Biochemist: The target is a rhodanese-related sulfurtransferase from Micrococcaceae: MTINELLLESRVGLERVHPADLDREMAAGALVVDTRPVDQRDRDGDLPGAVIIDRNVLEWRLDPSSPHRLPIADDPGRRIIVVCNEGYSSSLAAHTLQRLGLKRATDLIGGFQAWAALRKQYD

The starting binder is a nanobody: EVQLLESGGGEVQPGGSLRLSCAASGFTLSRFETSWYRQAPGKQREWVSNIYPNGATLYAESVKGRFTISRDNAKNTLYLQMSSLRAEDTAVYYCAKVDYSSRVGGKIHWGQGTLVTVKP

Folding the sequences together gives this model.
Amino acid sequence: MTINELLLESRVGLERVHPADLDREMAAGALVVDTRPVDQRDRDGDLPGAVIIDRNVLEWRLDPSSPHRLPIADDPGRRIIVVCNEGYSSSLAAHTLQRLGLKRATDLIGGFQAWAALRKQYD
Amino acid sequence: EVQLLESGGGEVQPGGSLRLSCAASGFTLSRFETSWYRQAPGKQREWVSNIYPNGATLYAESVKGRFTISRDNAKNTLYLQMSSLRAEDTAVYYCAKVDYSSRVGGKIHWGQGTLVTVKP
């Protein structure tokens, strides 16, 4: 199995979110999680309204049964939209979150870069 | 050395307002997740609110619509504006610097706390 095959498998059940729909999803109560490291956030800017969770600890912060969870991560039915830089690692992460019972976990198509590019079109 | 110093606590009537402050030193407040927690007598410490580097905020359901977290980056100070106070809001309030970035357990630095008493 290759990484590209694993990525395709991981995406099958995700119902991924297009950048144009992110604001609608957030207004409907989705928890948007920015996993980009601090150097990328400093360089490329923030994702407004997103909570920030480092990719390395993501699963422990979002698993409702974890003693290390964020206080708001108490509902396994919550819509969670994982955001990385370009929409690759976030798909693997969202699949893993679904295996943990977070059935509505997904990610953002094209990641932060796609979202930022779309916003430049409306400038 | 990381230091967090809360102030602004006191006695208030039901329905009243208070603004808590937390002066931070030893780190740049706006680069970390920072939080307010509270502990009522005989109870466990409970989460109240978070603010993130990007300015996003989260609130416990019990304080939503009544409390507002904010910060002043120039003064390196975290705030909690509390309004419509109720007797159940009586607690010692703590600010916290939270560093989850490098370890699963995270690292939380606590302030000393400031007492808020809402008269019955």

Where do they meet?

Structural biologist: On target loops carrying G49 to I52 and H68 to I72, and on helical residues including D42, W60 and R61. The binder's CDR2 and framework W47 cover the largely nonpolar loop surface, CDR3 reaches target W60, R61 and H68, and R31 in CDR1 forms a salt bridge with target D42. Numbering is sequential, with no antibody scheme. All structures and outcomes here are computed, and none is confirmed by experiment.

Biochemist: What does swapping the binder's Y to R at position 100 do?

Structural biologist: It is predicted to be strongly deleterious. This CDR3 tyrosine rests against target R61, and with arginine the binder cannot be placed reliably. Two positive charges probably sit badly together.

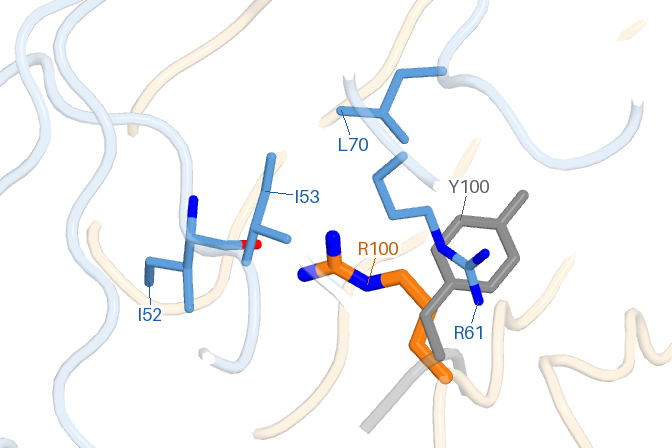
Y to R at position 100, overlaid on the earlier pose, with the old side chain gray, the new one orange, and target I52, I53, R61 and L70 blue. The close-ups each come from a single predicted structure, whose polar contacts are dashed; some don't hold up in repeat predictions, and the text doesn't count them.

Biochemist: And P to L at position 53, with R to K at position 103?

Structural biologist: That candidate comes out far behind in the prediction. Binder P53 in CDR2 contacts target I52, while R103 in CDR3 only grazes target V57. The new pose is uncertain, and neither swap can be blamed alone.

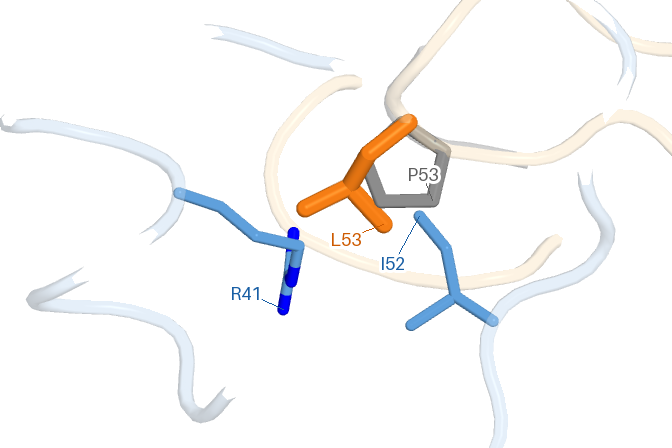
P to L at position 53, overlaid on the earlier pose near target R41 and I52.

Biochemist: What about A to W at position 56?

Structural biologist: It is much less likely to bind, by the model. This CDR2 alanine lies against target G49, and tryptophan leaves no dependable pose. There may be little room so near the target's backbone.

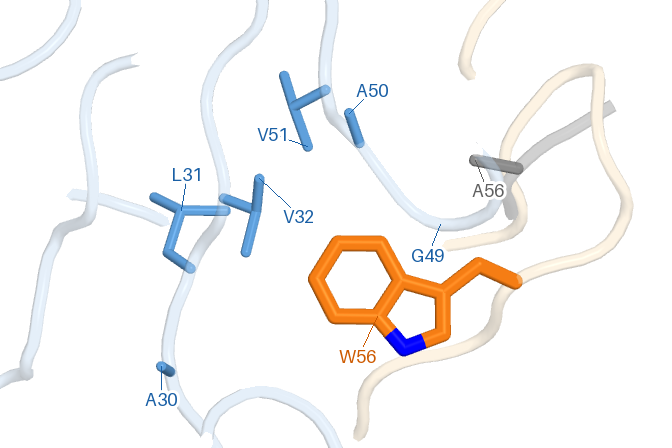
A to W at position 56, with target L31, G49, A50 and V51.

Biochemist: How does R to G at position 103 fare?

Structural biologist: It comes out far ahead in the prediction and becomes the best design so far. Either residue only brushes target V57, but neighboring binder V104 gains contact with V57 and a backbone hydrogen bond to target H68. Glycine may let CDR3 settle closer.

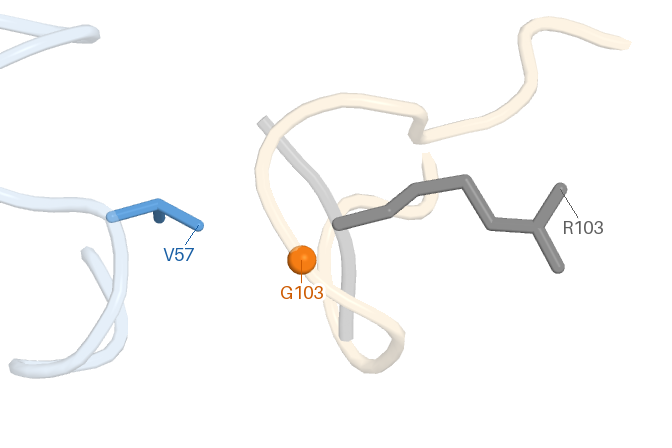
R to G at position 103, beside target V57.

Biochemist: From there, G to K at position 103?

Structural biologist: That is computed to be highly unfavorable, so glycine stays. Lysine also hardly reaches target V57, and binder V104 loses its contact there. A long, positive side chain seems to hinder its neighbor while contributing little itself.

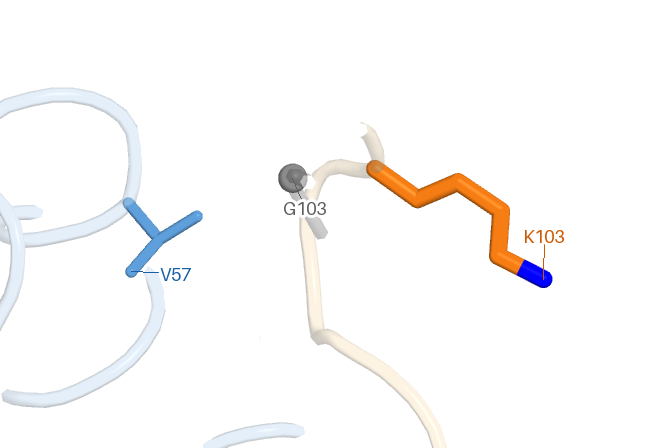
G to K at position 103, beside target V57.

Biochemist: What about N to S at position 54?

Structural biologist: It is predicted to be beneficial and is carried forward. In CDR2, asparagine touches target D46 and I52 and hydrogen bonds to the backbone of L47 and A50. Serine keeps only the D46 contact and the A50 bond, so the contacts don't explain the gain. Perhaps a smaller polar group fits with less strain.

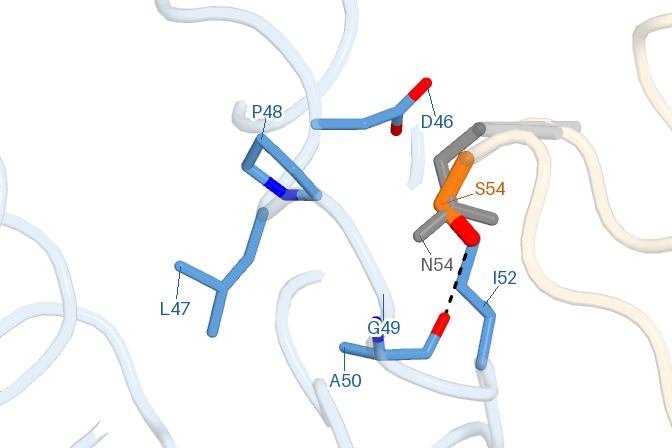
N to S at position 54, with target D46, L47, A50 and I52.

Biochemist: Then S to I at position 54, with V to W at position 98?

Structural biologist: The pair falls far behind in the prediction, with no trustworthy placement. Isoleucine lacks the hydroxyl to bond with target A50. However, binder V98 in CDR3 has no consistent target contact, and enlarging it could disturb the nanobody itself.

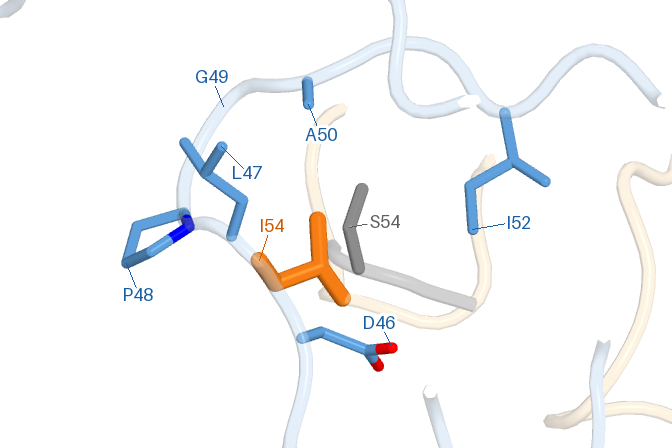
S to I at position 54, with target D46, A50 and I52.

Biochemist: And V to W at position 104?

Structural biologist: By the model, binding becomes much less likely. Valine nestles among target V57, W60 and H68, whereas the tryptophan candidate has no settled pose. Both residues are hydrophobic, so size or shape is the likelier problem.

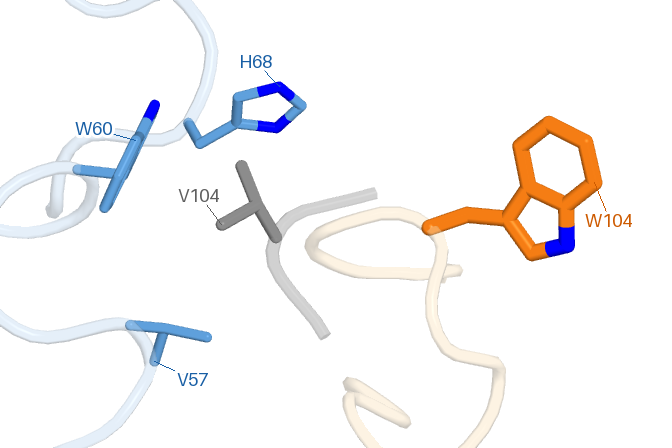
V to W at position 104, overlaid on the earlier pose near target V57, W60 and H68.

Biochemist: What of A to V at position 56, with V to Y at position 104?

Structural biologist: Together they are predicted to be strongly deleterious. Binder A56 lies against target G49 and A50 at this stage, and V104 against target V57, W60 and H68. Both swaps add bulk, and either might explain why the pose becomes unreliable.

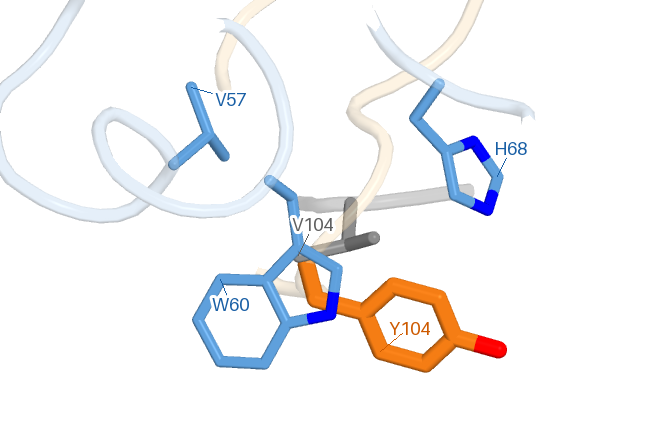
V to Y at position 104, with target V57, W60 and H68.

Biochemist: How about L to H at position 58, with Y to N at position 100?

Structural biologist: This candidate is computed to be very unfavorable. Binder L58 spans target V51 and I72, and Y100 leans on target R61. The more polar replacements plausibly give up that packing, but the new arrangement is uncertain and their effects can't be separated.

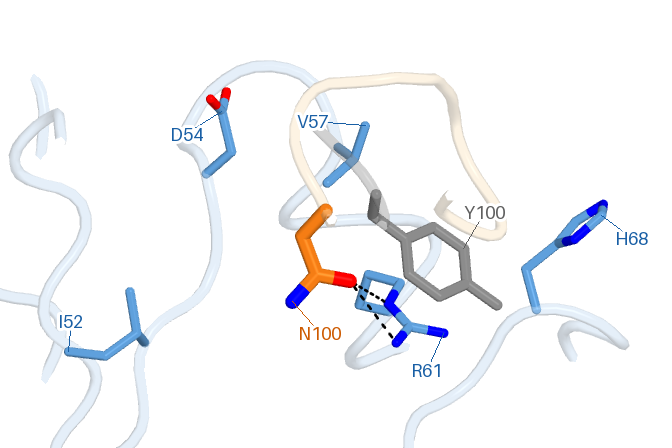
Y to N at position 100, with target V57, R61 and H68.

Biochemist: And Y to F at position 52, with Y to T at position 59?

Structural biologist: That comes out ahead in the prediction, and both CDR2 swaps join the best design so far. Binder F52 keeps tyrosine's contacts with target V51 and I52 and adds L70, while binder S54 now touches target I52. Position 59 only skims target I72 either way. Dropping the ring's hydroxyl at position 52 may suit this nonpolar patch, though neither swap is tested alone.

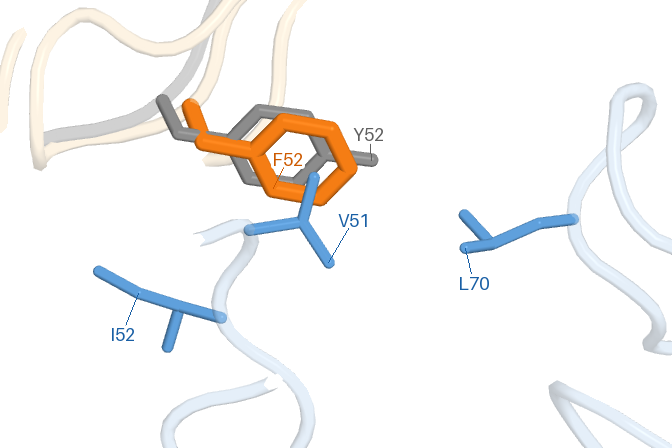
Y to F at position 52, with target V51, I52 and L70.

Biochemist: What does E to L at position 33 do?

Structural biologist: It is predicted to be highly deleterious. In the best design so far, this CDR1 glutamate forms a salt bridge with target R61. Leucine has no charge to offer, and no credible pose emerges.

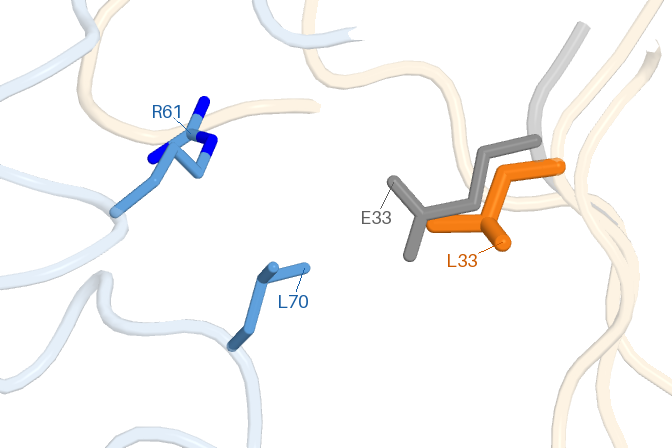
E to L at position 33, with target R61 and L70.

Biochemist: And E to Y at position 33?

Structural biologist: It also lands far behind in the prediction, without a clear placement. Tyrosine can hydrogen bond, yet apparently cannot replace the negative charge facing target R61.

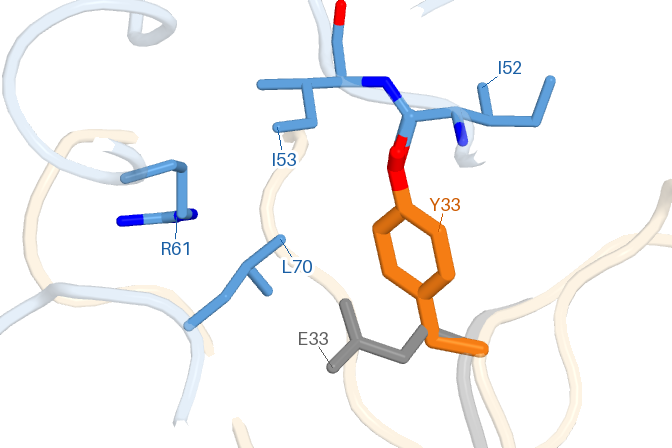
E to Y at position 33, with target I52, I53, R61 and L70.

Biochemist: What about A to Q at position 56?

Structural biologist: It is computed to be unfavorable. Alanine now contacts target G49 and V51, while glutamine meets G49 and A50. The longer side chain seems to fit this loop less well.

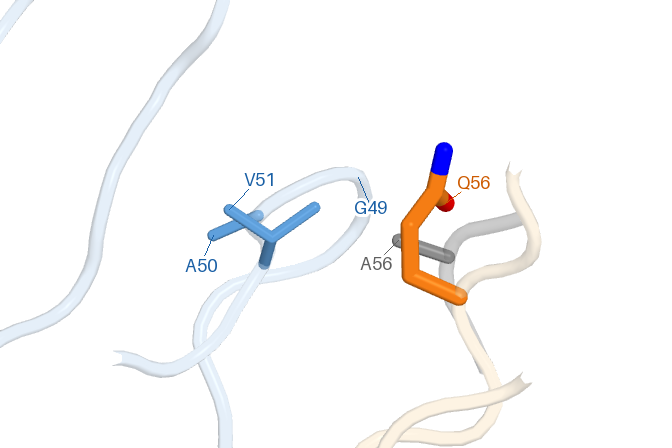
A to Q at position 56, with target G49, A50 and V51.

Biochemist: And F to I at position 52, with Y to F at position 100?

Structural biologist: That pair comes out far behind in the prediction, with no reliable pose. It removes both the ring lying on target V51, I52 and L70 and the hydroxyl of binder Y100, a residue that now contacts target R61 and hydrogen bonds to H68. Either loss could matter.

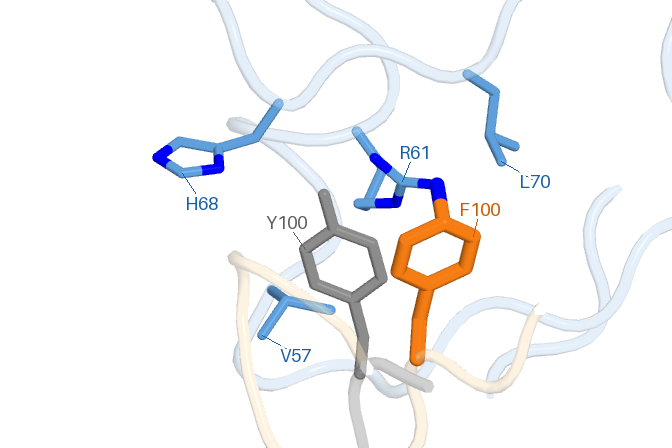
Y to F at position 100, with target V57, R61, H68 and L70.

Biochemist: How does A to W at position 56 do on the best design so far?

Structural biologist: It is far less likely to bind, by the model, so alanine stays. This time there is a pose: tryptophan keeps target G49 but trades V51 for A50, and binder S54 loses touch with target I52. The large ring may displace part of CDR2.

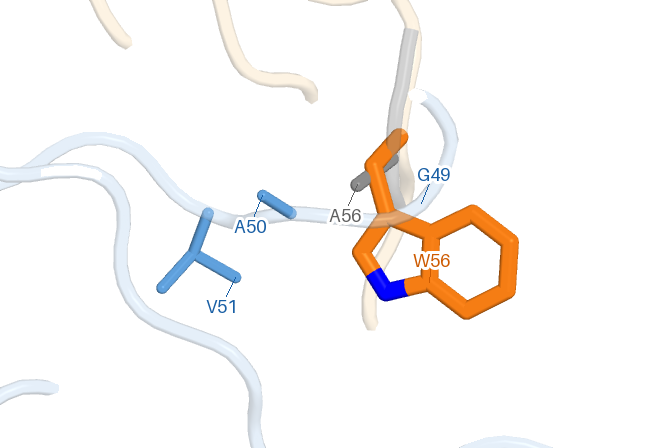
A to W at position 56, with target G49, A50 and V51.

Biochemist: And A to W at position 56, with Y to D at position 100?

Structural biologist: The combination is predicted to be strongly deleterious, and its placement is uncertain. Aspartate might attract target R61, but lacks the ring that lies against R61 and H68. Tryptophan alone already does badly, so aspartate's share is unknown.

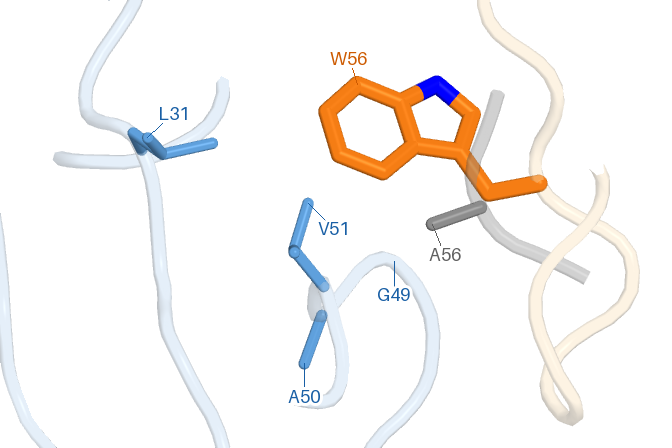
A to W at position 56, with target L31, G49, A50 and V51.

Biochemist: Which design is best overall?

Structural biologist: The one carrying F52, S54, T59 and G103, far ahead of the start in the prediction and with a confidently modelled interface: EVQLLESGGGEVQPGGSLRLSCAASGFTLSRFETSWYRQAPGKQREWVSNIFPSGATLTAESVKGRFTISRDNAKNTLYLQMSSLRAEDTAVYYCAKVDYSSGVGGKIHWGQGTLVTVKP

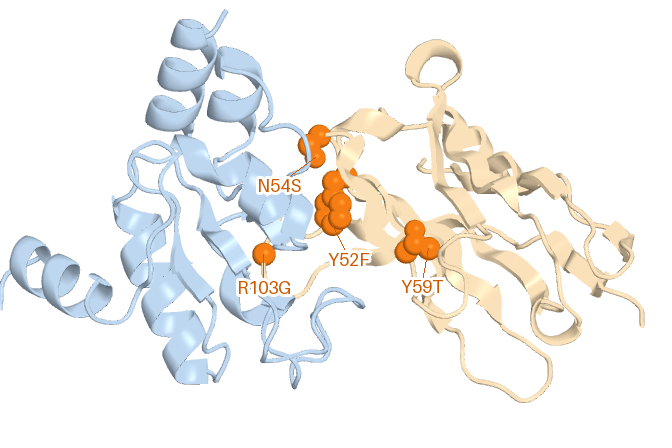
The final complex, with the target pale blue, the binder pale orange and side chains differing from the start as orange spheres.

Biochemist: What does this target want from a binder?

Structural biologist: The predictions favor complementary charges, with binder R31 facing target D42 and binder E33 facing target R61. They favor nonpolar W47, F52, P53 and L58 over the target's V51, I52 and L70 to I72, with a small polar S54 and a tiny A56 against the loop around target A50. In CDR3, they prefer tyrosine at 100 against target R61 and H68, and glycine at 103 beside a compact V104. They disfavor extra bulk at 56 or 104, positive side chains at 100 or 103, and losing the negative charge at 33.